Nanobody mutations at a Clostridium phosphoesterase interface

The target is a phosphoesterase from Clostridium: MLIAVVSDTHRMNKFINLAKEAIKDADILIHLGDNIEDVEILERNFNGKVYAVAGNCDYSSKYPKEGIIEVCGKKIFYTHGDLYGVKSSINNIYYKGRELGADVVLFGHTHQQLIEKGEGVILMNPGSVSLPRLKGRYIGIIDIDDNGDIDTYLREIKE

The starting nanobody, numbered sequentially along its chain, is: QLQLQESGPGLVKPSETLSLTCTVSGGSVWVEGQRLGWIRQPPGKGLEWIGDINDSGRPNYNPSLENRVTISVDTSKNQFSLKLSSVTAADTAVYYCARGSSTQVIGSPGAVRGQGTLVTVSS

Predicted complex (target, then binder):
Amino acid sequence: MLIAVVSDTHRMNKFINLAKEAIKDADILIHLGDNIEDVEILERNFNGKVYAVAGNCDYSSKYPKEGIIEVCGKKIFYTHGDLYGVKSSINNIYYKGRELGADVVLFGHTHQQLIEKGEGVILMNPGSVSLPRLKGRYIGIIDIDDNGDIDTYLREIKE
Amino acid sequence: QLQLQESGPGLVKPSETLSLTCTVSGGSVWVEGQRLGWIRQPPGKGLEWIGDINDSGRPNYNPSLENRVTISVDTSKNQFSLKLSSVTAADTAVYYCARGSSTQVIGSPGAVRGQGTLVTVSS
Repeated sequence: MLIAVVSDTHRMNKFINLAKEAIKDADILIHLGDNIEDVEILERNFNGKVYAVAGNCDYSSKYPKEGIIEVCGKKIFYTHGDLYGVKSSINNIYYKGRELGADVVLFGHTHQQLIEKGEGVILMNPGSVSLPRLKGRYIGIIDIDDNGDIDTYLREIKE
Repeated sequence: QLQLQESGPGLVKPSETLSLTCTVSGGSVWVEGQRLGWIRQPPGKGLEWIGDINDSGRPNYNPSLENRVTISVDTSKNQFSLKLSSVTAADTAVYYCARGSSTQVIGSPGAVRGQGTLVTVSS
């Protein structure tokens, strides 16, 4: 099971279209907000399930502020991150994920890619394909095999 | 080698303030890009994040505790501290101080952590 994670696309169609090519092998797309309108572009001709959350710059009620899905017996908690103060510290969202029994915690908001493997919980921020604050543009990839083994990495988006 | 050591009373009465100090040796208590924090483990339970303070002195606390928690730094003593007010038996735990980068979970295996000190809240 392959999950693509995209965040903070900010209505920049050039980079959204590059991300669209990068997600086409995925079974699931998760968009972490800013902006949920961009999901319409990403989901066109996408053959998998699509989940999204609203970010701090999203004012529509079409998508929730946070969500939980179960994939291959693994629990994935996803949110934009603004409600958990992720610009100040990742500890609040990490320990919220532990409280929820999450195997993976997904957030955005910072525009800074990150994979941190804590004790039994994987924390991932794909960064921003549109407005990265670190070197490179990425989407996140979560690969869960039939044994429930989780592999997480960043897939670079090249112009 | 950088080391962190917790100190303080092992026994605190209900309704009083739990006060712990973390002494930093082998390096400075303030380091750019680092956060200083406290975690705890109640008997038979998982780790709980209490809070941390960044390199500009801005604290960030667990919302469930934030009304009772103060974390502060004393650079002259190369120490940082925890105060947890109005304690009950539920606050009995092993308390750890820790340091990590802004991209590390405080108390993760990759972060620098003290040995821990048991604090019992009891009459």

All structures and binding changes here are computed predictions, not measurements.

Problem. The first trial makes T103->L in the binder's CDR3 loop, where threonine rests against target L114. Which is predicted to bind more tightly, the variant or the starting design?

Solution. The starting design, which remains the working design. The variant cannot be placed reliably on the target. Leucine might seem a natural partner for another leucine, but it may be too bulky here.

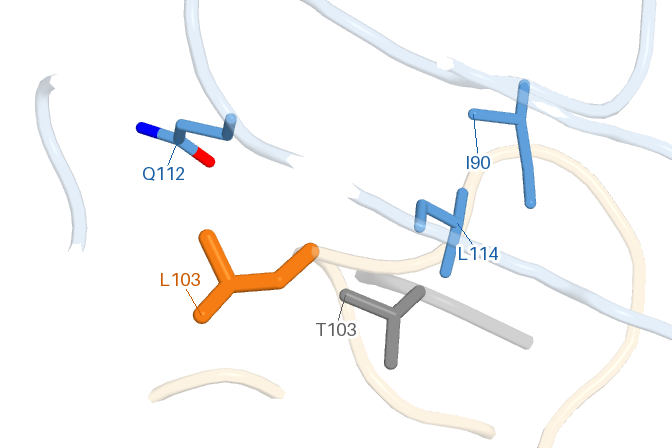
T103->L is overlaid on the earlier pose, with the old side chain gray, the new one orange and target I90, Q112 and L114 blue. These views use one predicted model apiece and draw its polar contacts as dashes; the discussion ignores those that don't recur across predictions.

Problem. Q104->N shortens a CDR3 residue that only grazes target I90, N91 and E116. What is the predicted effect on binding?

Solution. Unfavourable, so glutamine stays. No dependable binding geometry emerges. Both residues carry an amide, which suggests that glutamine's reach or its influence on loop shape matters.

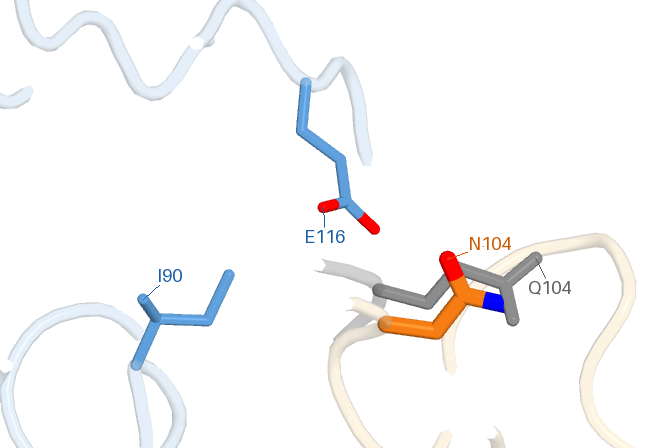
Q104->N is shown with target I90 and E116.

Problem. T103->H puts a polar ring in place of the threonine lying against target L114. Should this mutation be carried forward?

Solution. No, it is expected to weaken binding. The modelled complex is uncertain, but histidine, like leucine, may fit poorly in a space suited to threonine.

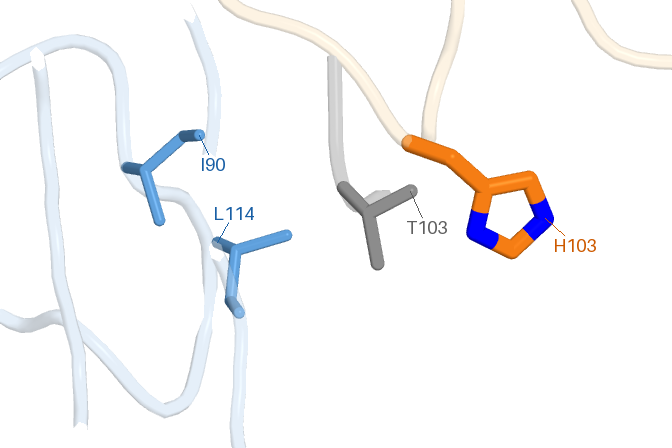
T103->H is shown with target I90 and L114.

Problem. Consider I106->L in CDR3. The isoleucine leans on target N91, and its backbone hydrogen-bonds to target N91 and Y95. Would the variant be preferred over the working design?

Solution. Yes, it is predicted to bind better and becomes the working design. Leucine makes the same contacts, so these do not explain the gain. Moving the branch away from the backbone may let the loop sit more comfortably.

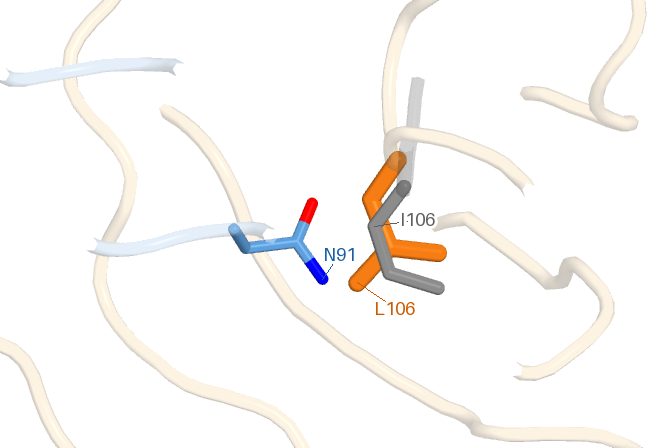
I106->L is shown beside target N91.

Problem. Q104->T brings a short, branched side chain to where glutamine brushes target I90, N91 and E116. Which should bind more tightly in the model, variant or working design?

Solution. The working design, so it is retained. New hydrogen bonds link the backbones of binder T104 and G107 to target N91 and Y95 respectively, and binder S102 bonds backbone to backbone with target I90. However, binder D52 loses its bond to target N91, binder V105 its backbone bond to target E116, and binder N60 its contact with target S89. The exchange apparently costs more than it returns.

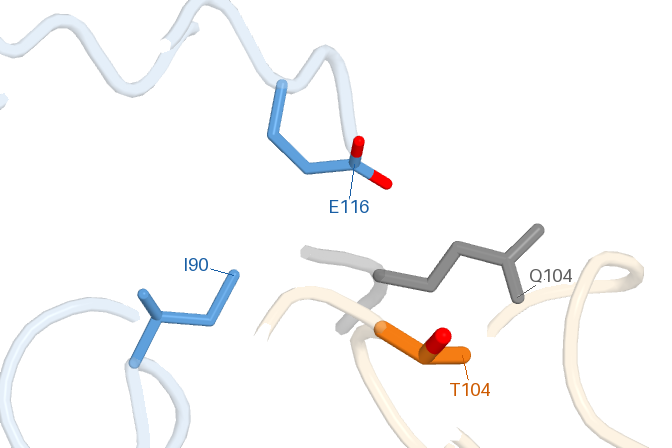
Q104->T is shown with target I90 and E116.

Problem. V105->M + P109->E alters CDR3 in two places. The valine nestles against target I90, Y94 and Y95 and bonds through its backbone to target E116, while the proline skims target E119. How does predicted binding respond?

Solution. It suffers greatly, and neither mutation is kept. The variant has no trustworthy placement. Methionine may be too long, or glutamate may be repelled by target E119, but this trial cannot separate their effects.

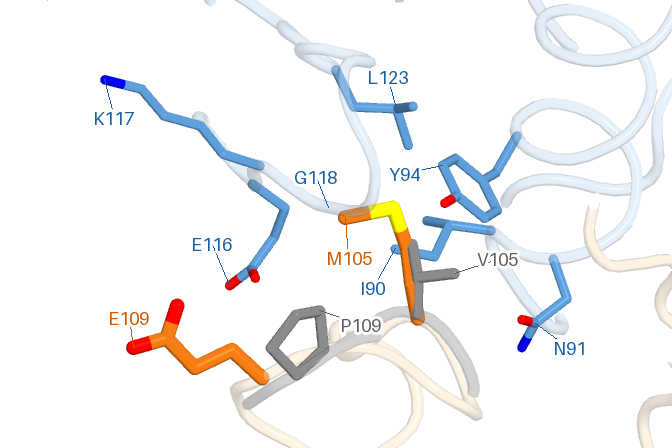
V105->M + P109->E is shown with target I90, N91, Y94, E116, K117, G118 and L123.

Problem. W30->S + R58->I changes a CDR1 and a CDR2 residue, neither in steady contact with the target. Should the pair go forward?

Solution. Yes, predicted binding improves, and both join the working design. Neither new residue holds a target contact, though binder V105 now also presses against target E116. The benefit is probably indirect and cannot be assigned to either mutation alone.

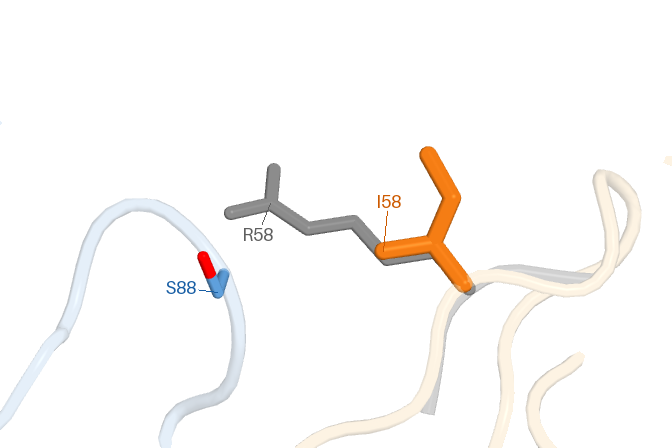
R58->I is shown with target S88.

Problem. T103->Y swaps the threonine beside target L114 for an aromatic residue that also bears a hydroxyl. Is the variant preferable for engaging the target?

Solution. No, the working design is predicted to bind better. Tyrosine hydrogen-bonds to target Q112, but binder D52 loses its bonds to target S89 and N91, and binder N60 parts from target S89. Accommodating the ring may pull CDR2 away from its partners.

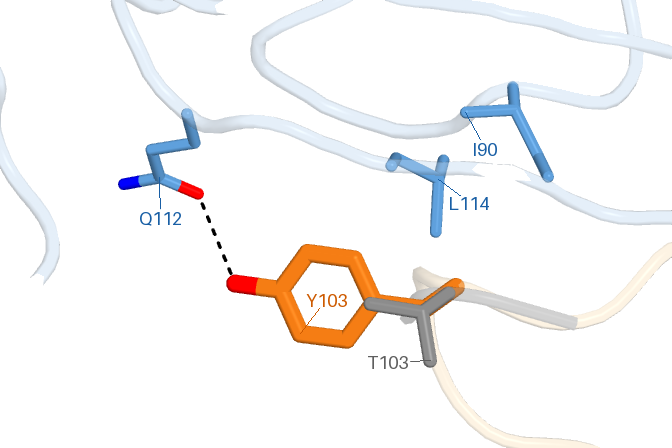
T103->Y is shown with target I90, Q112 and L114.

Problem. L106->P replaces the leucine that touches target N91 and bonds through its backbone to target N91 and Y95. Which residue gives tighter predicted binding?

Solution. Leucine, by a wide margin, so it stays. The proline variant finds no convincing position on the target. Proline lacks a backbone NH and restricts the chain, which probably disrupts the hydrogen bonding here.

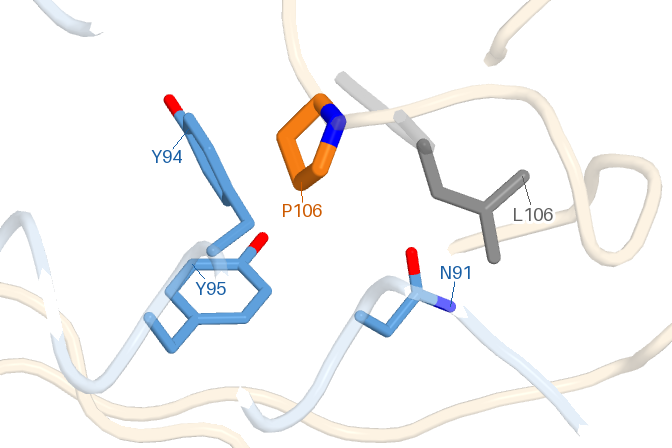
L106->P is shown with target N91, Y94 and Y95.

Problem. D52->S changes the CDR2 aspartate that hydrogen-bonds to target S89 and N91. What effect on binding is expected?

Solution. A strongly unfavourable one, and aspartate is kept. The modelled arrangement is too uncertain to read. Serine is shorter and uncharged, so it probably cannot bridge the target's hydroxyl and amide as a carboxylate can.

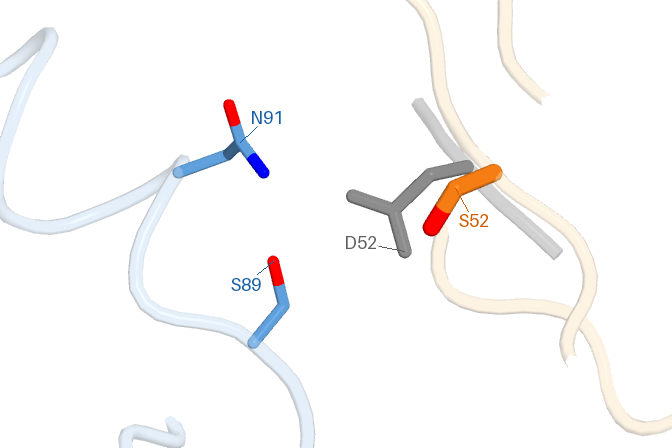
D52->S is shown with target S89 and N91.

Problem. Q104->T returns, now in a binder carrying S30 and I58. The glutamine still makes only glancing contact with target I90, N91 and E116. Should the mutation be adopted in this setting?

Solution. No, predicted binding falls again. The backbone bonds from binder T104 to target N91 and from binder S102 to target I90 reappear. Binder D52 again loses its bond to target N91 and binder N60 its contact with target S89, while binder V105 leaves target I90. Threonine seems to rearrange CDR3 at the expense of CDR2.

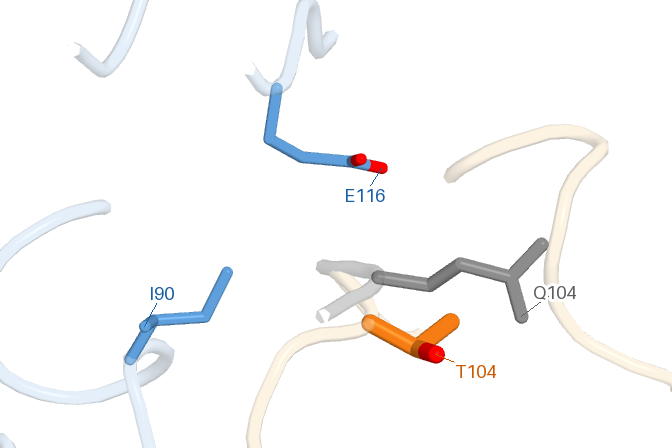
Q104->T is shown near target I90 and E116.

Problem. T103->S keeps the hydroxyl but removes the methyl group of the residue resting on target L114. Would this variant be chosen over the working design?

Solution. No, it is expected to bind less well. Serine only brushes target I90, L114 and E116, suggesting that the methyl supplies useful packing. Since larger residues also fare worse, threonine's size and shape appear well matched to this spot.

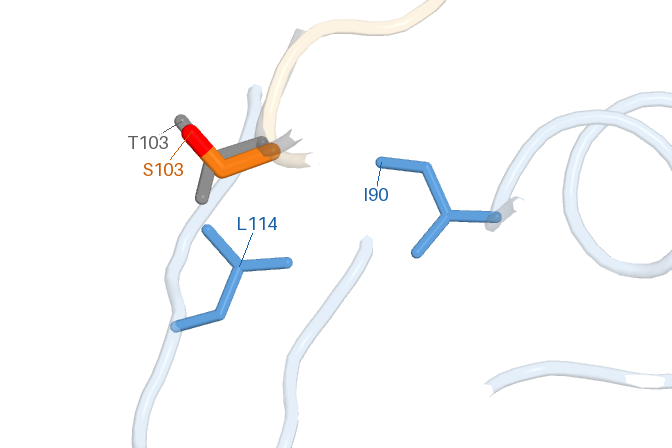
T103->S is shown with target I90 and L114.

Problem. V105->Y introduces a ring where valine sits among target I90, Y94, Y95 and E116, with a backbone bond to the last. Which is modelled as the tighter binder, variant or working design?

Solution. The working design, which stands. Tyrosine contacts target Y94, Y95, E116 and G118, but gives up target I90 and the backbone bond. Binder S102 and G107 gain backbone bonds to target I90 and Y95 respectively, yet binder D52 and N60 lose their hold on target S89, and binder L106 loses its bond to target Y95. The ring probably displaces the loop.

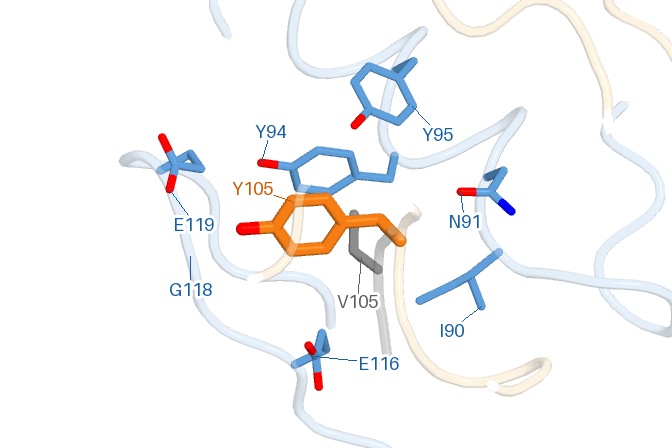
V105->Y is shown with target I90, N91, Y94, Y95, E116, G118 and E119.

Problem. L106->S puts a small polar residue where leucine lies against target N91 and makes backbone bonds to target N91 and Y95. What happens to predicted binding?

Solution. It drops sharply, so leucine remains. No reliable complex is obtained. Serine could offer the same backbone groups, so the hydrophobic side chain likely matters too, through packing or by steadying the loop.

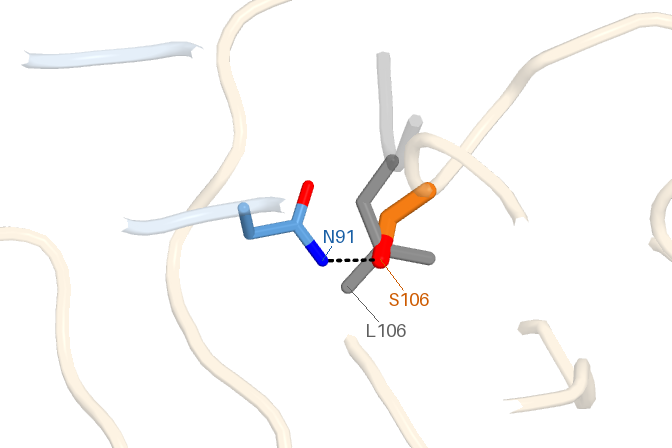
L106->S is shown beside target N91.

Problem. Q34->Y changes a CDR1 glutamine that has no lasting contact with the target. Does this mutation belong in the working design?

Solution. Yes, it boosts predicted binding and is carried forward. Tyrosine makes no lasting target contact either, so the contacts leave the gain unexplained. It may help support the binding loops.

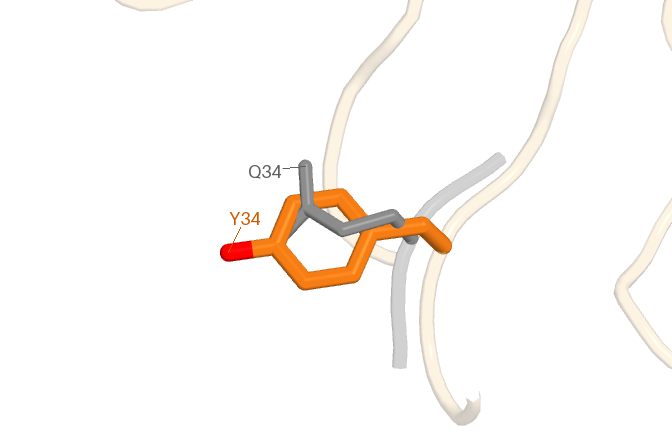
Q34->Y is shown with no target residue close enough to draw.

Problem. V105->I adds a single carbon to the valine that contacts target I90, Y94, Y95 and E116 and bonds through its backbone to that glutamate. Would the variant be preferred?

Solution. No, the working design is predicted to bind far better. Isoleucine still meets target Y94, Y95 and E116 and reaches target L123, but loses target I90 and the backbone bond. Binder Q104 gains a backbone bond to target N91 as binder D52 loses its own bond there, and binder N60 leaves target S89. Even a little extra bulk seems enough to shift the interface.

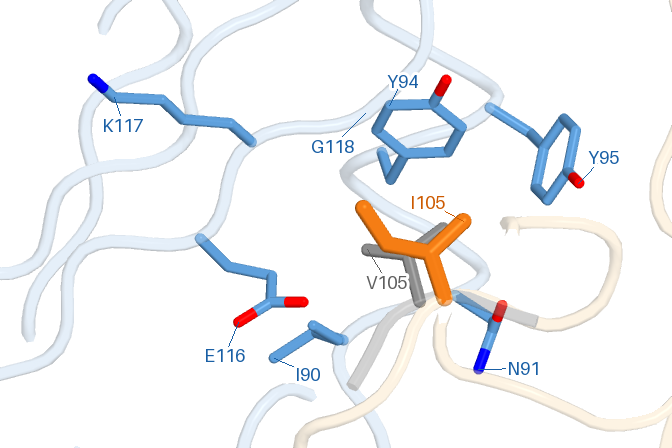
V105->I is shown with target I90, N91, Y94, Y95, E116, K117 and G118.

The best design of the series carries W30->S + Q34->Y + R58->I + I106->L: QLQLQESGPGLVKPSETLSLTCTVSGGSVSVEGYRLGWIRQPPGKGLEWIGDINDSGIPNYNPSLENRVTISVDTSKNQFSLKLSSVTAADTAVYYCARGSSTQVLGSPGAVRGQGTLVTVSS

Its predicted binding is far better than that of the start, although its modelled interface is only moderately certain.

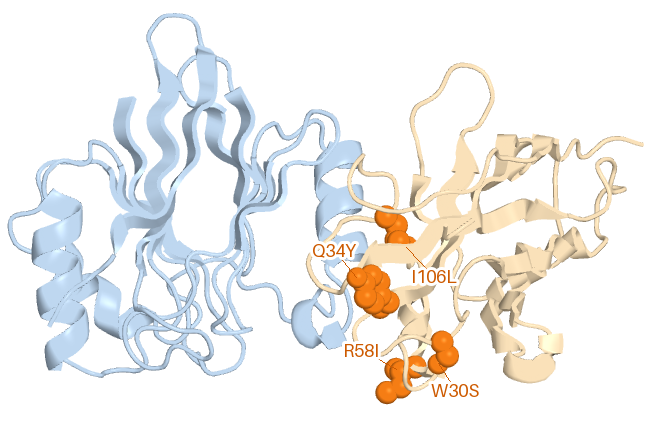
The final complex is shown with the target pale blue, the binder pale orange and the side chains that differ from the start as orange spheres.

What, then, does this target want from a binder? The predictions favour a closely fitted CDR3 against the target's helical residues I90, N91, Y94 and Y95 and its strand residues L114 and E116. Among the residues tried in the binder, that means a small, branched threonine at 103, the longer amide of glutamine at 104, a compact hydrophobic valine at 105 and leucine at 106, with the backbones of the last two available for hydrogen bonds.

They also favour a carboxylate at binder position 52, bridging target S89 and N91. Around it, binder R35 bonds to the backbone of target S88 and joins binder N60 against target S89. In the framework, binder W49 covers target N91, N92 and Y95, and binder P63 meets target N92, though these surrounding positions are untested. Away from direct contact, the predictions favour binder Y34 and the pairing of S30 with I58.

They disfavour resizing binder position 103, shortening 104, enlarging 105, and placing serine at 52 or proline or serine at 106. A new hydrogen bond from CDR3 appears to be a poor trade whenever binder D52 and N60 lose their contacts in return.